A phenylalanine on a strand of the target, a PilZ domain-containing protein from Alkalimarinus, offers its aromatic ring to a helical minibinder of 91 residues. All structures and binding effects here come from computation, with no measurement behind them.

Target sequence: MPLAAEKRKHPRIKVSFDVEVRHPLNGVAHYQTRDMSDTGMFVISKASEIVAQEGEIVRVLIETASFVEPMTVDMRVVRHTSDGKALSFI

Starting binder: SKHRREMERLIQDIEEYAEYAKKNPEVTDEEILAQLKKFMDRFAKIAKKLGLDPDQTKVILRLVEIRKNKSKARPADLLPFFAPLIKALMQ

Modelled complex:
Amino acid sequence: MPLAAEKRKHPRIKVSFDVEVRHPLNGVAHYQTRDMSDTGMFVISKASEIVAQEGEIVRVLIETASFVEPMTVDMRVVRHTSDGKALSFI
Amino acid sequence: SKHRREMERLIQDIEEYAEYAKKNPEVTDEEILAQLKKFMDRFAKIAKKLGLDPDQTKVILRLVEIRKNKSKARPADLLPFFAPLIKALMQ
């Protein structure tokens, strides 16, 4: 059923941002992105590093050379894999 | 190539303007957004000259637009978000 392999793929930029992922009850974890697209990001983590369950909303601080306020965005946890976590923009 | 140097200069200009905006609170959000649009237009032109993947070019521009619309970022924070994306594309 991989009908989307060719046309549905959103192009990805291999970019490494440091990110802080905050769960409202379970605390925070720090990751690095592997890539981003216009629909979300993939962050590198081990499978055992679960702060949030699939479907939950987390607050992501994208750590750049931000000057005034941290850049934050709410994201939904879409999937955990052995290599990391897929997060989507809301 | 000369277009690669143009992109490197653009990255430097974005970073310098970000520092300028940080140090000068009189620079308004409207001015920063206007300058950001100029940088985005310049990026698109140079990327075309370099023959970069137009789909990836569009993703970078859309990521900046998404952050502008859906994050708590101030306009000044979009500048240090944009430059690393360009750098990543140039690798």

That ring is Phe17. With the target's Val15, Phe67 and Met71, it faces helix 4 of the binder, while helix 3 runs past the target's Pro11, Ile13, Met36, Ser37, Asp38 and Phe89. Each mutant carries one substitution in the binder and is compared with the parent, the best design so far.

Versus the parent, p.Leu63Glu is predicted to bind worse. Leu63, in helix 3, rests against the target's Met36, Ser37 and Phe89, whereas the mutant has no reliable pose. Burying a carboxylate among largely nonpolar neighbours is probably costly.

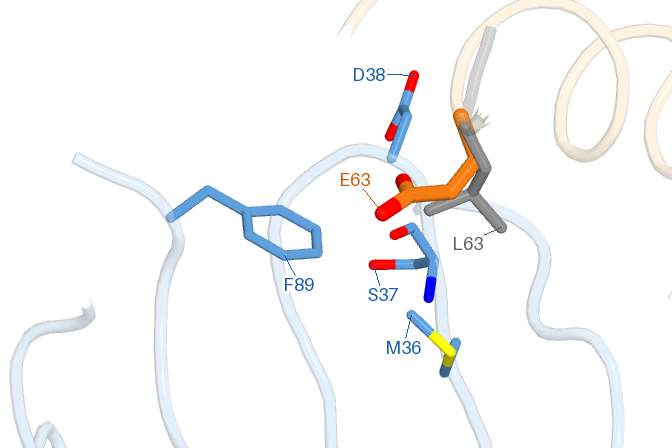
p.Leu63Glu laid onto the parent's pose near Met36, Ser37 and Phe89, with the old side chain gray, the new one orange and target residues blue. These views use one predicted model apiece and draw its polar contacts as dashes; only those that persist from model to model count as bonds in the text.

In complex with the target, p.Phe81Tyr is modelled as an affinity-reducing change. Phe81 reaches from helix 4 to the target's Phe17, Met36 and Met71. Tyrosine adds only a hydroxyl, yet the placement becomes uncertain, suggesting that this patch accommodates polar groups poorly.

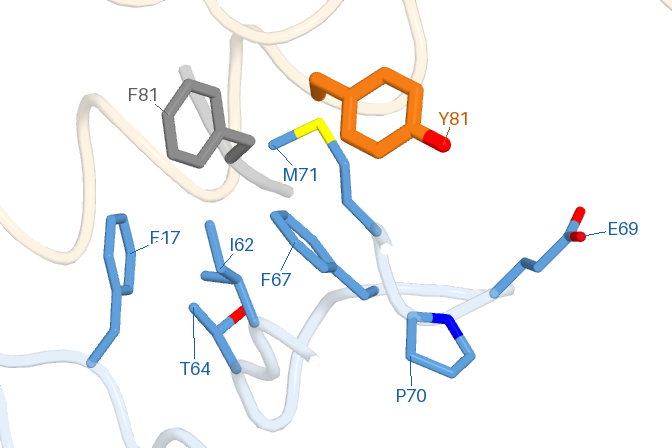
p.Phe81Tyr with the target's Phe17, Phe67 and Met71.

Predicted binding of the p.Leu89Arg mutant is impaired. The binder's Leu89, in helix 4, has no steady contact with the target, so contacts do not explain why the mutant lacks a dependable pose. The leucine may support the binder's own fold.

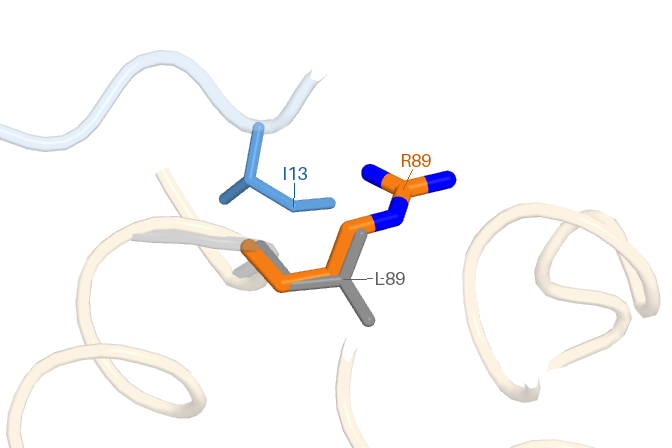
p.Leu89Arg laid onto the parent's pose near the target's Ile13.

Applied to this binder, p.Pro84Ile is predicted to be highly beneficial, and this mutant becomes the parent. Both residues lean from helix 4 onto the target's Phe17, although the binder's Leu85 now loses touch with that ring. Isoleucine plausibly covers it better, and also restores the backbone NH that proline denies a helix.

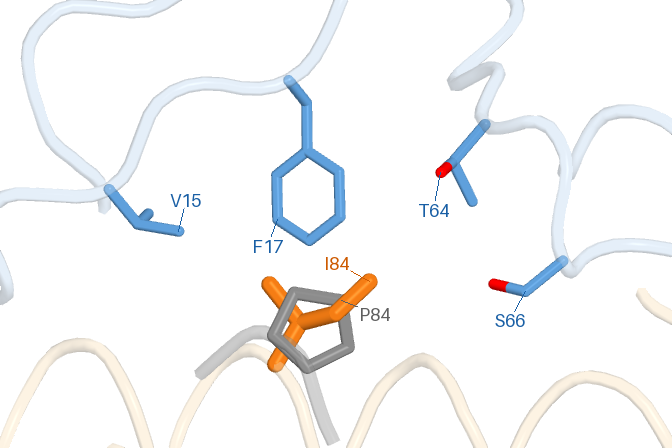
p.Pro84Ile with the target's Val15 and Phe17.

Against this new parent, p.Glu30Lys is expected to bind about equally well, and is not kept. Neither side chain at this helix 2 position steadily touches the target, which probably explains why reversing the charge matters little.

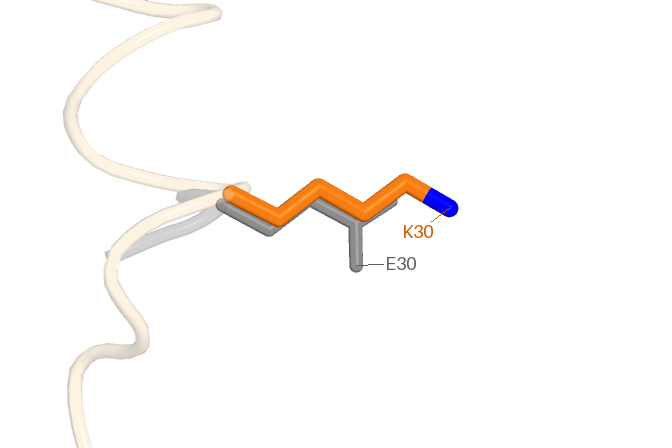
p.Glu30Lys, with no target residue close enough to draw.

The substitution p.Arg74Pro is computed to reduce affinity. Arg74, in the loop before helix 4, lies against the target's Glu69 and forms a salt bridge with it. Proline keeps the contact but cannot pair with the charge, the likely source of the loss.

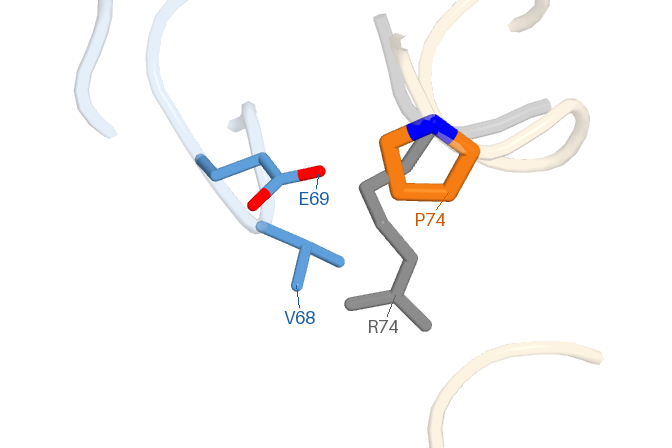
p.Arg74Pro with the target's Val68 and Glu69.

With p.Val59Leu, modelled binding is impaired. Val59, in helix 3, sits among the target's Pro11, Ile13 and Ser37. Leucine additionally reaches Arg12 and Asp38, and the binder's Ala88 picks up Ile13. However, the binder's Gln56 comes away from Ile13, and its Leu63 from Ser37 and Phe89. The longer side chain seems to gain contacts by displacing its neighbours.

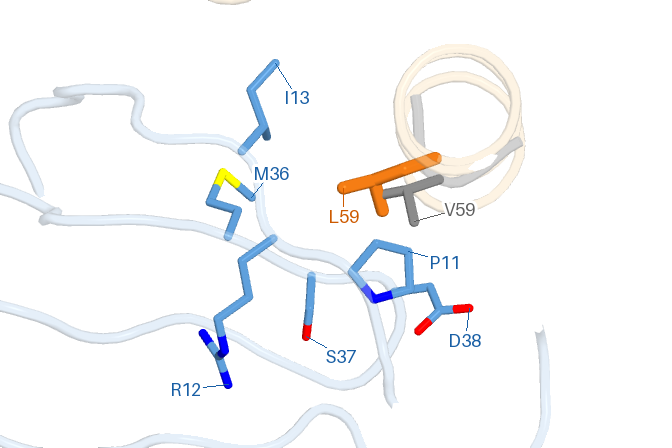
p.Val59Leu with the target's Pro11, Arg12, Ile13, Ser37 and Asp38.

For this binder, p.Phe81Asp is predicted to be severely detrimental. In the current parent, Phe81 nestles among the target's Phe17, Phe67 and Met71; with aspartate, no trustworthy pose emerges. Removing the ring and introducing a charge presumably offends this hydrophobic patch more than tyrosine's hydroxyl does.

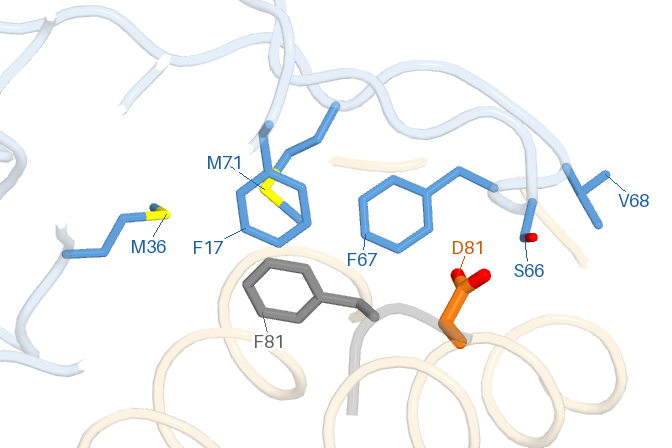
p.Phe81Asp with the target's Phe17, Met36, Phe67 and Met71.

Relative to the parent, p.Val59Ala is expected to bind far worse. Valine's contacts with the target's Pro11, Ile13 and Ser37 give way to an uncertain placement. A lone methyl group probably leaves this space underfilled.

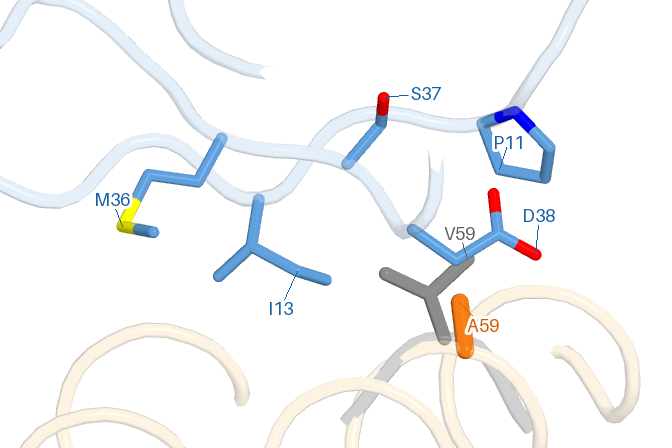
p.Val59Ala laid onto the parent's pose near the target's Pro11, Ile13 and Ser37.

At the same position, p.Val59Trp is modelled as a strongly affinity-reducing change. The complex again has no reliable arrangement, and an indole is probably too bulky for valine's niche. Since smaller and larger hydrophobic residues both lose, the requirement here appears to be fit.

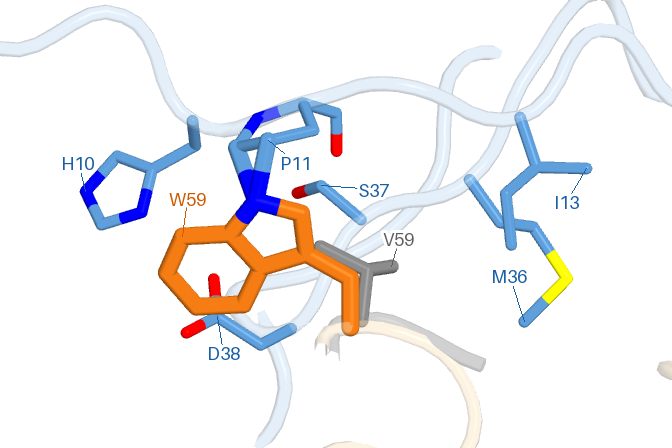
p.Val59Trp with the target's Pro11, Ile13, Met36 and Ser37.

Computed binding of the p.Ser71Ala mutant is improved, and it takes over as the parent. Ser71, in the loop after helix 3, has no lasting target contact, whereas alanine touches the target's Val73. Nearby, the target's Phe89 exchanges the binder's Arg67 for its Ile66. Dropping the hydroxyl may let the loop settle against a nonpolar surface.

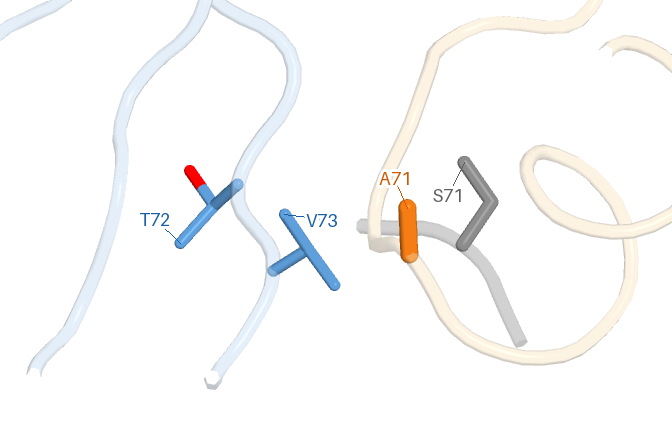
p.Ser71Ala with the target's Thr72 and Val73.

Applied to the parent that now carries Ala71, p.Arg74Pro is predicted to be strongly detrimental. As before, contact with the target's Glu69 survives and the salt bridge disappears. The contacts do not explain why the penalty is larger this time.

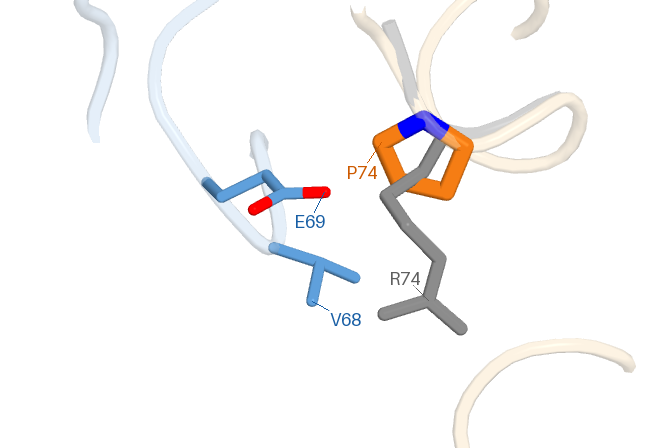
p.Arg74Pro in the Ala71 background, with the target's Val68 and Glu69.

Versus the parent, p.Pro75Ala is expected to bind about as well, and the proline stays. Neither residue, at the start of helix 4, holds a contact with the target. The binder's Arg67 gains the target's Phe89 and its Arg74 gains Val68, without evident benefit.

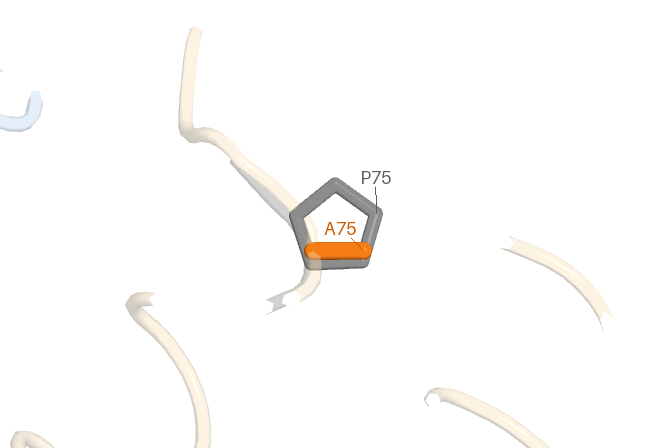
p.Pro75Ala, with no target residue within drawing range.

In the complex, p.Ala88Trp is computed to reduce affinity sharply. Ala88, in helix 4, lies against the target's Val15, and the mutant cannot be placed with confidence. The helix probably passes too close to the strand to admit a large ring.

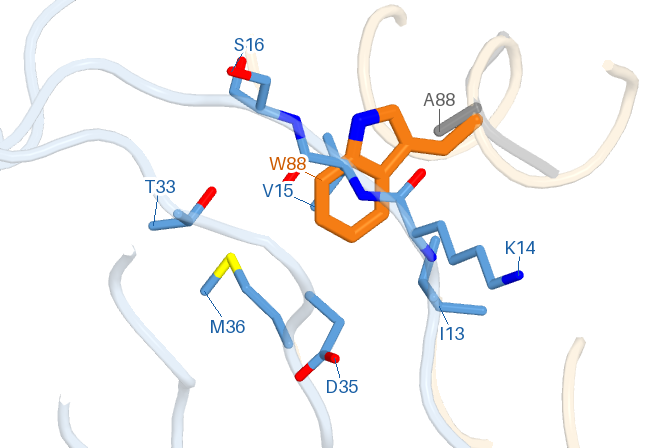
p.Ala88Trp laid onto the parent's pose near the target's Ile13, Val15 and Met36.

Predicted binding of the p.Ile84His mutant is greatly impaired. Like isoleucine, histidine touches the target's Phe17, and it adds a hydrogen bond to the backbone of Ser16. The binder's Arg67 and Arg74 also pick up the target's Phe89 and Val68, respectively. Apparently these gains cannot repay the cost of putting a polar ring where an aliphatic side chain fits.

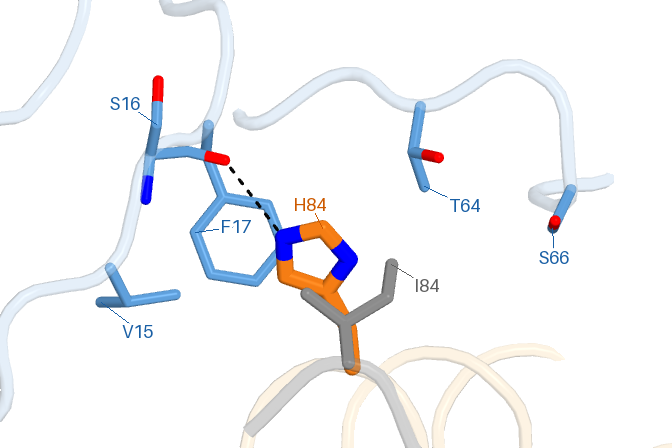
p.Ile84His with the target's Val15, Ser16 and Phe17.

Introduced into the parent, p.Pro80Gly is predicted to be detrimental. Pro80, in helix 4, rests on the target's Ser66 and Phe67, while glycine only grazes Phe67. Lost packing and a looser backbone probably outweigh the new contacts of the binder's Arg67 with the target's Ile62 and of its Arg74 with Val68.

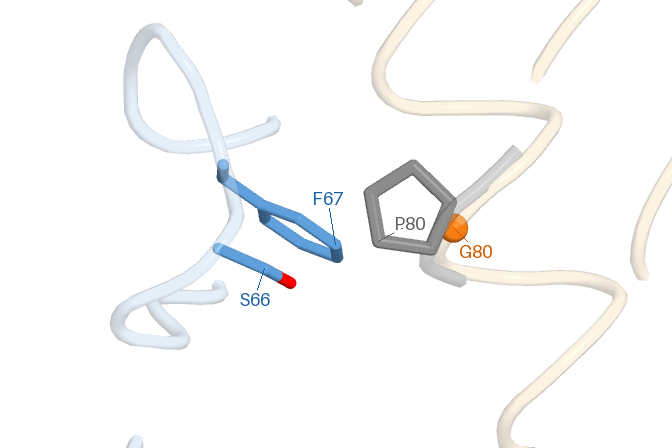
p.Pro80Gly with the target's Ser66 and Phe67.

Compared with the parent, p.Arg67Met is expected to bind better, and is kept. Arg67, in helix 3, touches the target's Met71 and Val73. Methionine retains both and adds Ile62 and Phe89, while the binder's Arg74 gains Val68. These neighbours are all hydrophobic, so a flexible, uncharged side chain probably suits them better than a guanidinium group.

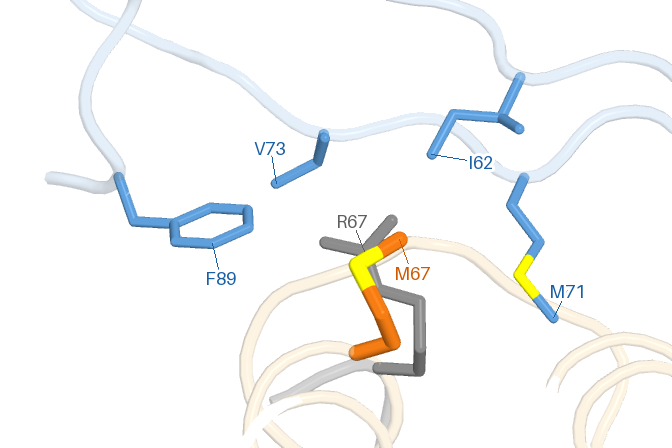
p.Arg67Met with the target's Ile62, Met71, Val73 and Phe89.

The best design overall combines p.Pro84Ile, p.Ser71Ala and p.Arg67Met. It is predicted to bind far better than the starting binder, with a confidently modelled interface.

Final binder: SKHRREMERLIQDIEEYAEYAKKNPEVTDEEILAQLKKFMDRFAKIAKKLGLDPDQTKVILRLVEIMKNKAKARPADLLPFFAILIKALMQ

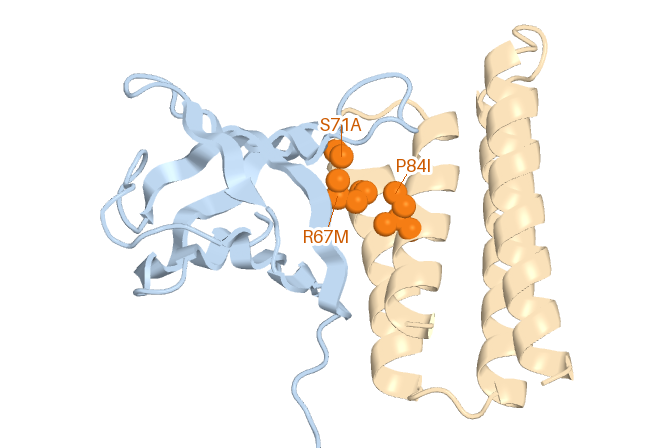
The final complex, with the target pale blue, the binder pale orange and side chains that differ from the start as orange spheres.

For this target, the predictions favor hydrophobic side chains matched in size to their sites. On helix 3, that means Val59 against the target's Pro11 and Ile13, Leu63 against Met36 and Phe89, and Met67 among Ile62, Met71, Val73 and Phe89. On helix 4, it means Pro80 against the target's Phe67, Phe81 and Ile84 against Phe17, and a small residue such as Ala88 over Val15. In the connecting loop, they favor Ala71 beside the target's Val73, and Arg74 to pair with Glu69.

Positions 30 and 75 of the binder appear tolerant, but Leu89 is worth keeping despite its lack of steady target contact. The predictions argue against charged or polar groups at 63, 67, 81 and 84, shrinking or enlarging Val59, bulk at 88, glycine at 80 and proline at 74. An added contact or hydrogen bond is expected to help only when the side chain also suits the space and chemistry around it.